# A nanobody against an Actinomadura ATP-binding protein

The target was an ATP-binding protein from Actinomadura.

Target sequence: MTDTIVLKPVPESIKTARDAVSLVASVWGINDYIPRVVVSELVTNAVRHSAPDDHIVVRAYQMNGKRFIEVWDQADGMPRTQTPAETDECGRGLILLSFLVERWGVRPLNERGKVVYAELRP

Starting nanobody: QVQLVESGGGLAQAGGSLRLSCAASGRVTSSTPFAWFRQPPGKEREFVAAGRFARGITYYADSVKGRFTISRDNAKNTVYLQMNSLKPEDTAVYYCAAAQILGREGRPTLVYWGQGTQVTVSS

Modelled complex:
Amino acid sequence: MTDTIVLKPVPESIKTARDAVSLVASVWGINDYIPRVVVSELVTNAVRHSAPDDHIVVRAYQMNGKRFIEVWDQADGMPRTQTPAETDECGRGLILLSFLVERWGVRPLNERGKVVYAELRP
Amino acid sequence: QVQLVESGGGLAQAGGSLRLSCAASGRVTSSTPFAWFRQPPGKEREFVAAGRFARGITYYADSVKGRFTISRDNAKNTVYLQMNSLKPEDTAVYYCAAAQILGREGRPTLVYWGQGTQVTVSS
Repeated sequence: MTDTIVLKPVPESIKTARDAVSLVASVWGINDYIPRVVVSELVTNAVRHSAPDDHIVVRAYQMNGKRFIEVWDQADGMPRTQTPAETDECGRGLILLSFLVERWGVRPLNERGKVVYAELRP
Repeated sequence: QVQLVESGGGLAQAGGSLRLSCAASGRVTSSTPFAWFRQPPGKEREFVAAGRFARGITYYADSVKGRFTISRDNAKNTVYLQMNSLKPEDTAVYYCAAAQILGREGRPTLVYWGQGTQVTVSS
């Protein structure tokens, strides 16, 4: 199942995102605690880095037996290269993902903006 | 592989202080991120604090901000949680965690946990 929502970059959107992933977690038959924490951190990051007229897209989906939560923003965030990216330049909000998810990362979008994604643990 | 051993738990009075220690060994570097989690009675494990100390980055749960401090002594490979102004709600088993950076999709995905140390805060 894929669920996609478009949000304004305001703190109130965090609750909407949490509620959306709770519904997805229910459909997946899993506890919603980790999904809610993950989407909260991802949306918080997107809000901090977005301009008022930007939009944020939240996606939750399952592919090949793996579950993902992604947040898309329009910020000119970190154009990361794959040089031995020994350092996380994102700061405080995403450190928690390192302890909660199978993996996470950042992909640039074609024109501008980025996707921050998390693969949930089985 | 990383091994973590917590210590310093025990009984404290409300308003008091405790310092938890987490001795780390194995494949640990100055860049290894560490965290403290806790599991209150009858509840799920919850985040308390995390640090990437080589970067000067720390992060705290709202419920402990201003009261708890996470720190690291690199020479001893030991991470601390200084807990001040303790409340009965802080009663929990406290776990130390370390994340291993795997170097492929950008973010660490392997987490090592300690056995936990009990903290009990009485009125």

Every structure and binding outcome here was predicted by computer, and none was measured in an experiment.

## The CDR2 and CDR3 loops

The first candidate carried G51D/R55N in CDR2 (numbering is sequential along each chain). In the starting design, our initial reference, G51 grazed target I95, while R55 lay against target T87 and hydrogen-bonded to it. The pair underperformed in silico. It could not be placed reliably on the target, so neither mutation could be singled out.

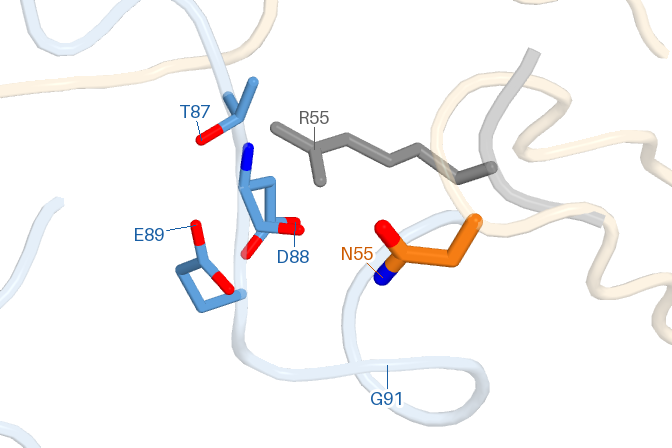
R55N is overlaid on the earlier pose near target T87, D88 and E89, with the old side chain gray, the new one orange and target residues blue. Each close-up shows one of several predicted models, with close polar atoms joined by dashes; the text follows the consensus of the predictions, so the two can differ.

Next came L102S/P108Y, at CDR3 positions that had no steady contact with the target. Predicted binding was weaker, and no dependable structure emerged to say why.

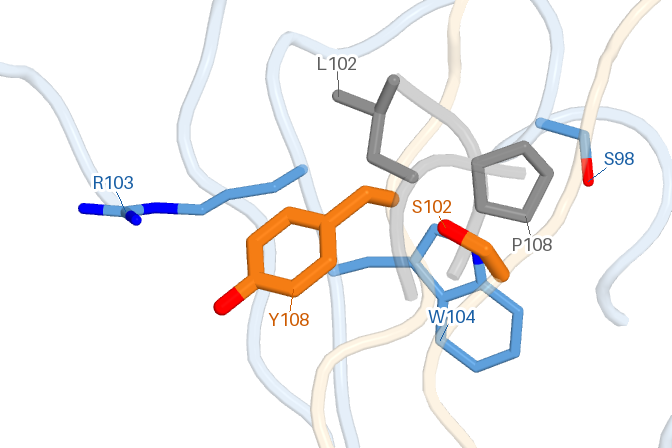
L102S/P108Y is shown with target S98, R103 and W104.

A97T changed a CDR3 alanine that rested against target F99. This candidate underperformed badly in silico, and its placement was uncertain. A branched, polar side chain may have fitted poorly beside the aromatic ring.

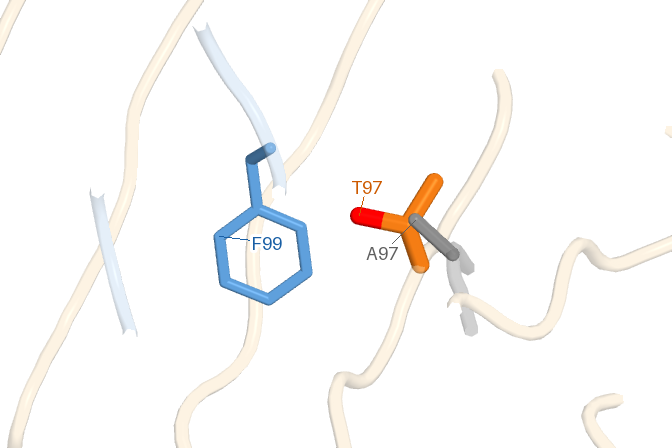
A97T is shown beside target F99.

I101V shortened a CDR3 residue with no lasting target contact. Predicted binding was about the same, so the reference stood. The valine found no partner either, although binder P33 gained contact with target I95.

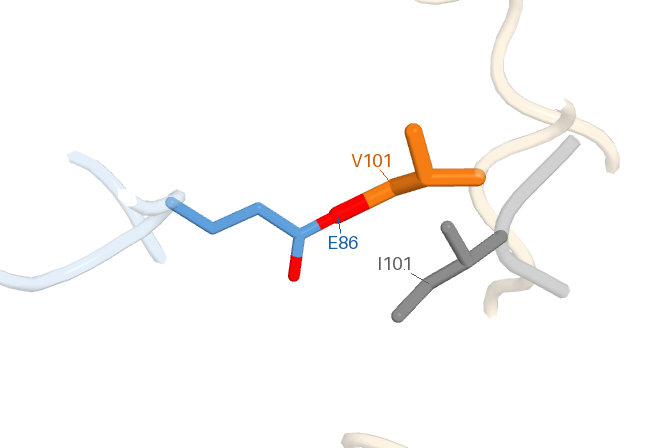
I101V is shown with target E86.

In G51A/P108K, the original glycine had brushed target I95 and the proline had touched nothing consistently. The candidate outperformed the start in silico and became the reference. Binder A51 still only brushed I95, and binder I57 lost contact with target G91, but the lysine formed a salt bridge with target E102. That charge pair was the likelier benefit, despite the positive target R103 nearby.

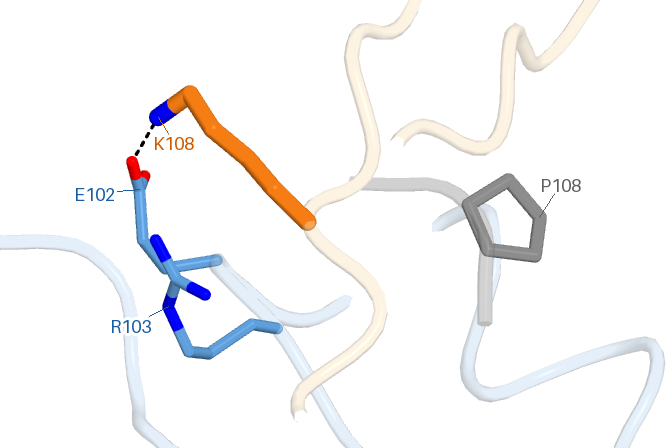
P108K is shown with target E102 and R103, the old binder overlaid on the new pose.

## CDR3 along target S98 to W104

I101Q/T109V came next. In the reference, binder I101 skimmed target S98. Binder T109 leaned on S98, hydrogen-bonded to target R121 and the backbone of target S98 and V101, and paired backbone to backbone with target E102. Predicted binding was far weaker. No trustworthy pose resulted, but valine resembles threonine without its hydroxyl, so lost hydrogen bonds were a plausible cause. I101Q could also have contributed.

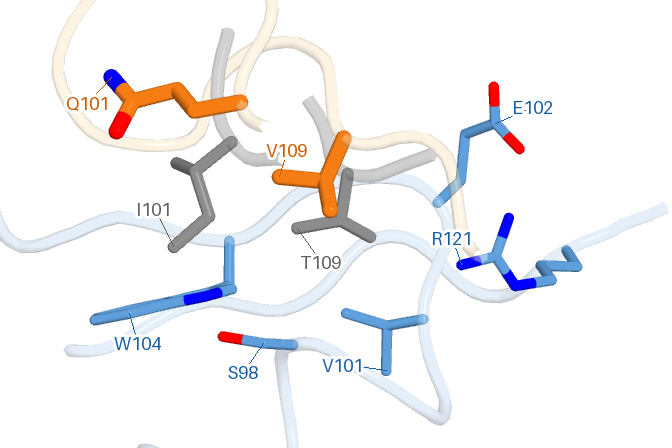
I101Q/T109V is overlaid on the earlier pose, with target S98, V101, E102 and R121.

R107Y/T109D changed that threonine along with binder R107, which contacted target W104 and shared a backbone hydrogen bond with it. In silico, the pair underperformed by a wide margin. The binder shifted: its tyrosine lay against target R103 and W104, and its aspartate held no steady contact. Aspartate's charged side chain cannot donate a hydrogen bond to a backbone carbonyl, which may have mattered, though the two effects were not separable.

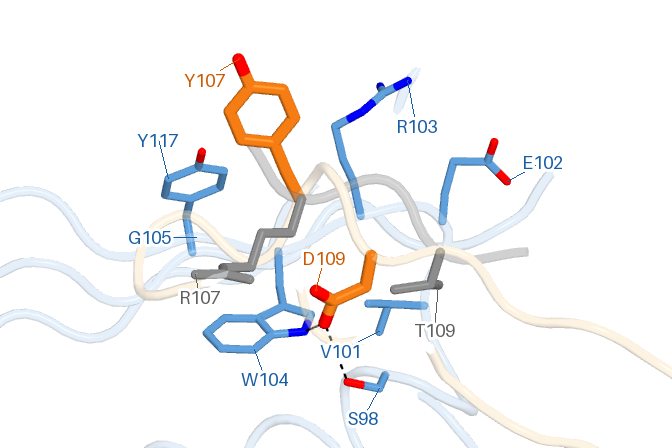
R107Y/T109D is shown with target S98, V101, E102, R103 and W104.

P33V/T109M replaced the same hydrogen-bonding threonine and a CDR1 proline that sat against target F99. Predicted binding was much weaker. The valine touched target I95 and F99. The methionine touched target S98 and W104 and kept the backbone bond to E102, but threonine's other hydrogen bonds vanished, and binder R107 let go of W104. The added nonpolar contact apparently did not repay those losses.

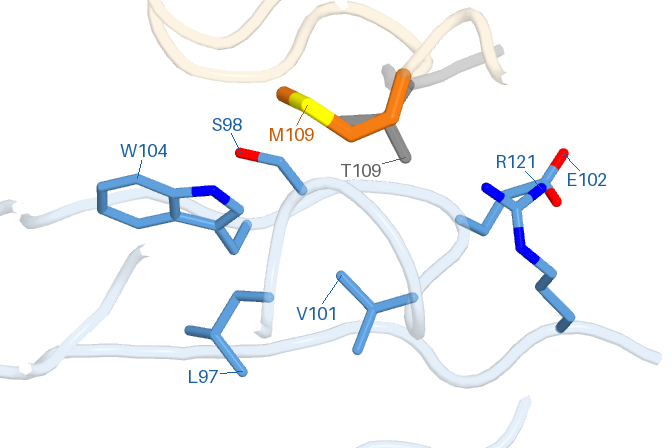
T109M is shown with target S98, V101, E102, W104 and R121.

## The helix bearing target I95, L96 and F99

P33A/A51G altered the proline on target F99 and reverted the alanine that grazed target I95. Predicted binding was essentially unchanged, and the reference was kept. Both contacts persisted, while binder K108 no longer sat close to target R103. Since A51 seemed dispensable, the earlier gain probably came from P108K.

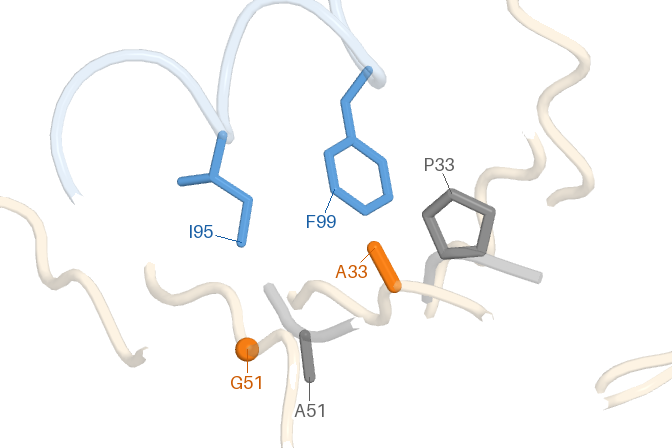
P33A/A51G is shown with target I95 and F99.

A35W put tryptophan in place of a CDR1 alanine that also met target F99. It underperformed severely in silico and gave no reliable pose. Most likely the small alanine had left room for the target's ring, and tryptophan filled it.

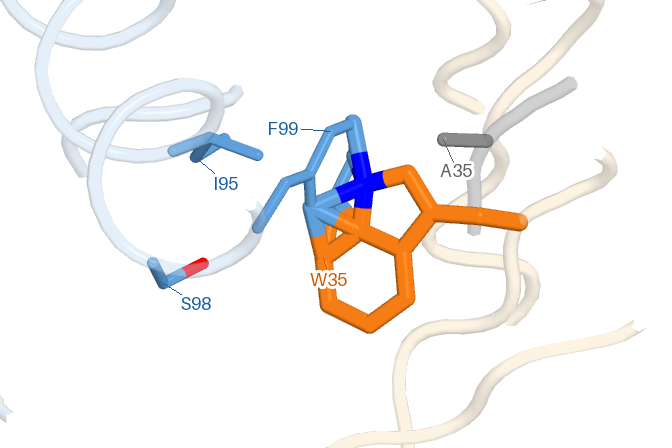
A35W is shown with target I95, S98 and F99.

P33A was then tried alone, again replacing the proline against target F99. It ran level with the reference in silico and was not adopted. The alanine touched both target I95 and F99, suggesting that the proline ring was not essential.

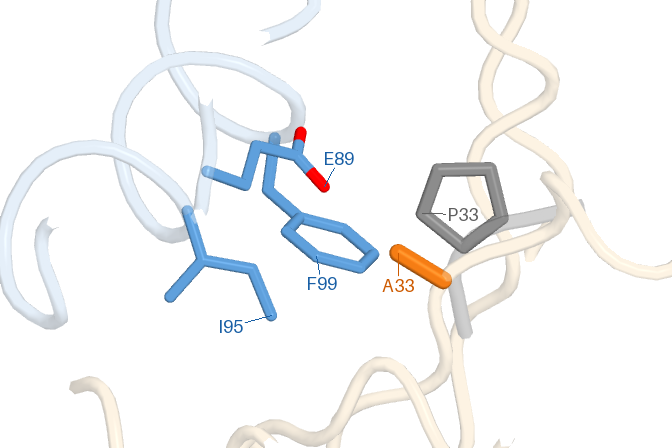
P33A is shown with target E89, I95 and F99.

A97L returned to the CDR3 alanine beside target F99. Predicted binding was weaker. Leucine still reached F99, but the binder moved on the target. With both polar threonine and nonpolar leucine disfavored here, limited space seemed the common explanation.

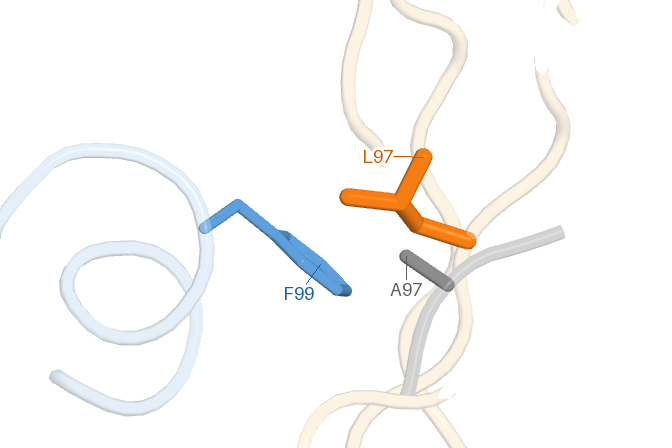
A97L is shown beside target F99.

A50L made the same substitution in CDR2, where the alanine lay against target I95. This candidate outperformed the reference in silico and replaced it, carrying G51A/P108K along. Leucine spanned target I95 and L96, binder I57 gained contact with I95, and the backbone of binder T58 hydrogen-bonded to target R92. This stretch of helix apparently had hydrophobic surface left for a longer side chain to cover.

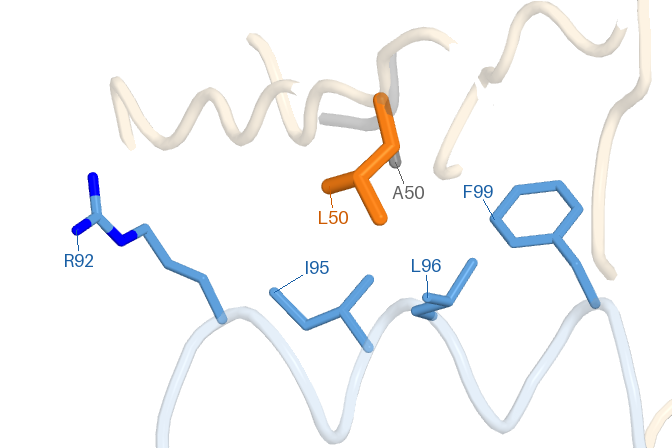
A50L is shown with target R92, I95, L96 and F99.

## The target's strand and neighboring helix

K108E reversed the charge of a binder lysine that, in this reference, rested against target R103. Predicted binding became far weaker. The glutamate found no steady partner and the pose shifted. Binder P33 reached target I95, but the recent I57 and T58 contacts disappeared, as did a hydrogen bond from binder E44 to target N31. Repulsion from target E102 was a reasonable explanation.

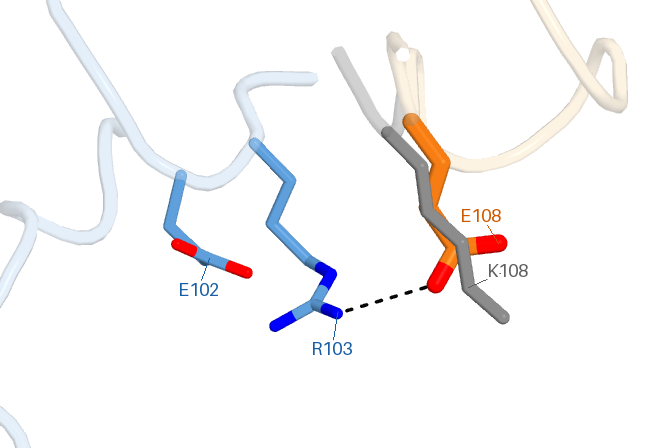
K108E is shown with target E102 and R103.

T109V on its own replaced the threonine bonded to target S98, V101, E102 and R121. It underperformed heavily in silico, leaving no credible pose. Because valine has nearly the same shape, this single mutation pointed to the hydroxyl's hydrogen bonding as the important feature.

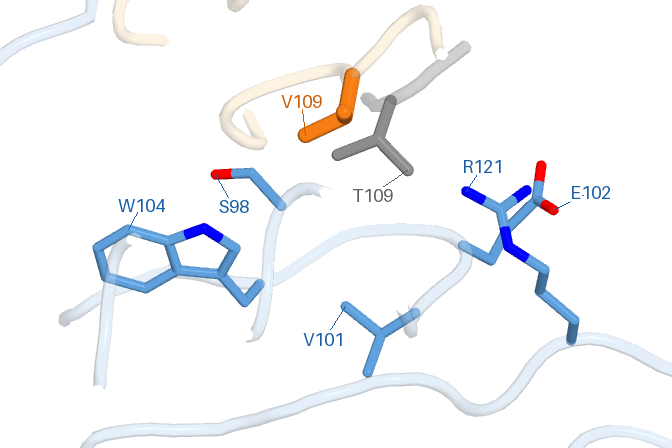
T109V is shown with target S98, V101, E102 and R121.

L50N/R107Q changed the leucine covering target I95 and L96 and the arginine whose backbone bonded to target W104. Predicted binding was much weaker. The asparagine only skimmed target R92, I95, L96 and F99, the glutamine just grazed target R103, and binder T58 lost its bond to R92. A polar amide probably suited the hydrophobic patch poorly, though the missing W104 bond may have mattered too.

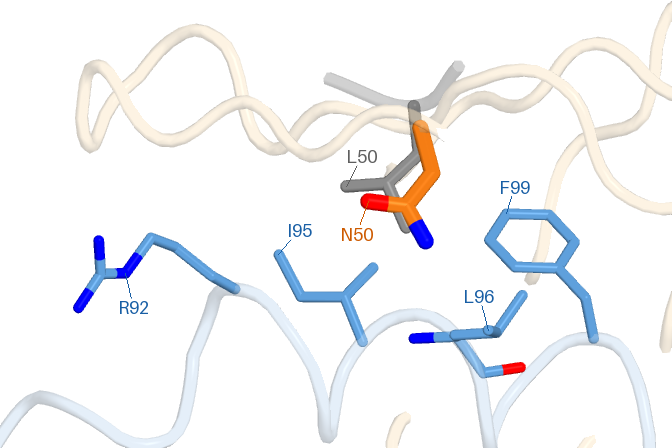
L50N is shown with target R92, I95, L96 and F99.

P33A/T109N replaced the proline on target F99 and the threonine bonded to target S98, V101, E102 and R121. The pair outperformed the reference in silico and was kept. The alanine stayed on F99. The asparagine lay against S98 and E102 and retained hydrogen bonds to the backbone of V101 and E102, though not those to S98 and R121. Binder I101 also settled against target I95, and binder K108 against target E102. P33A had been neutral in an earlier reference, so T109N was the likelier contributor. Like threonine, and unlike valine, aspartate or methionine, asparagine can donate a side-chain hydrogen bond.

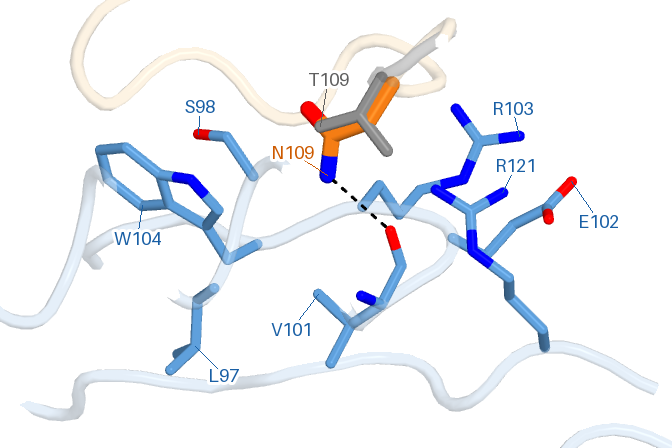
T109N is shown with target S98, V101, E102 and R121.

## The whole interface

That candidate, P33A/A50L/G51A/P108K/T109N relative to the start, was the best overall. Its predicted binding was far stronger than the starting design's, and its interface was modelled with confidence.

Final nanobody: QVQLVESGGGLAQAGGSLRLSCAASGRVTSSTAFAWFRQPPGKEREFVALARFARGITYYADSVKGRFTISRDNAKNTVYLQMNSLKPEDTAVYYCAAAQILGREGRKNLVYWGQGTQVTVSS

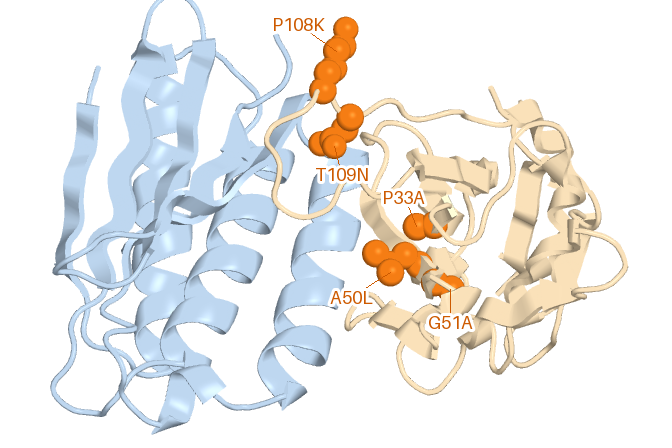
The final complex is shown with the target pale blue, the binder pale orange and side chains that differ from the start as orange spheres.

So what did this target want from a binder? The predictions favored a snug pocket for target F99, lined by binder A33, A35, F37, A97, A99 and V111. Alanine was preferred to the larger residues tried at 35 and 97, while proline or alanine served at 33. Over target I95 and L96, they favored a larger hydrophobic side chain, leucine, at binder position 50. Binder F47 on target L96 and binder Y59 on target E41 and R92 also belonged to the interface, but were never varied.

In CDR3, the predictions favored lysine at 108, near target E102, and a compact, uncharged hydrogen-bond donor at 109, facing the backbone of target V101. The things to avoid, by the same predictions, were bulk at binder positions 35 and 97, negative charge at 108, a side chain unable to donate a hydrogen bond at 109, and probably a polar residue at 50.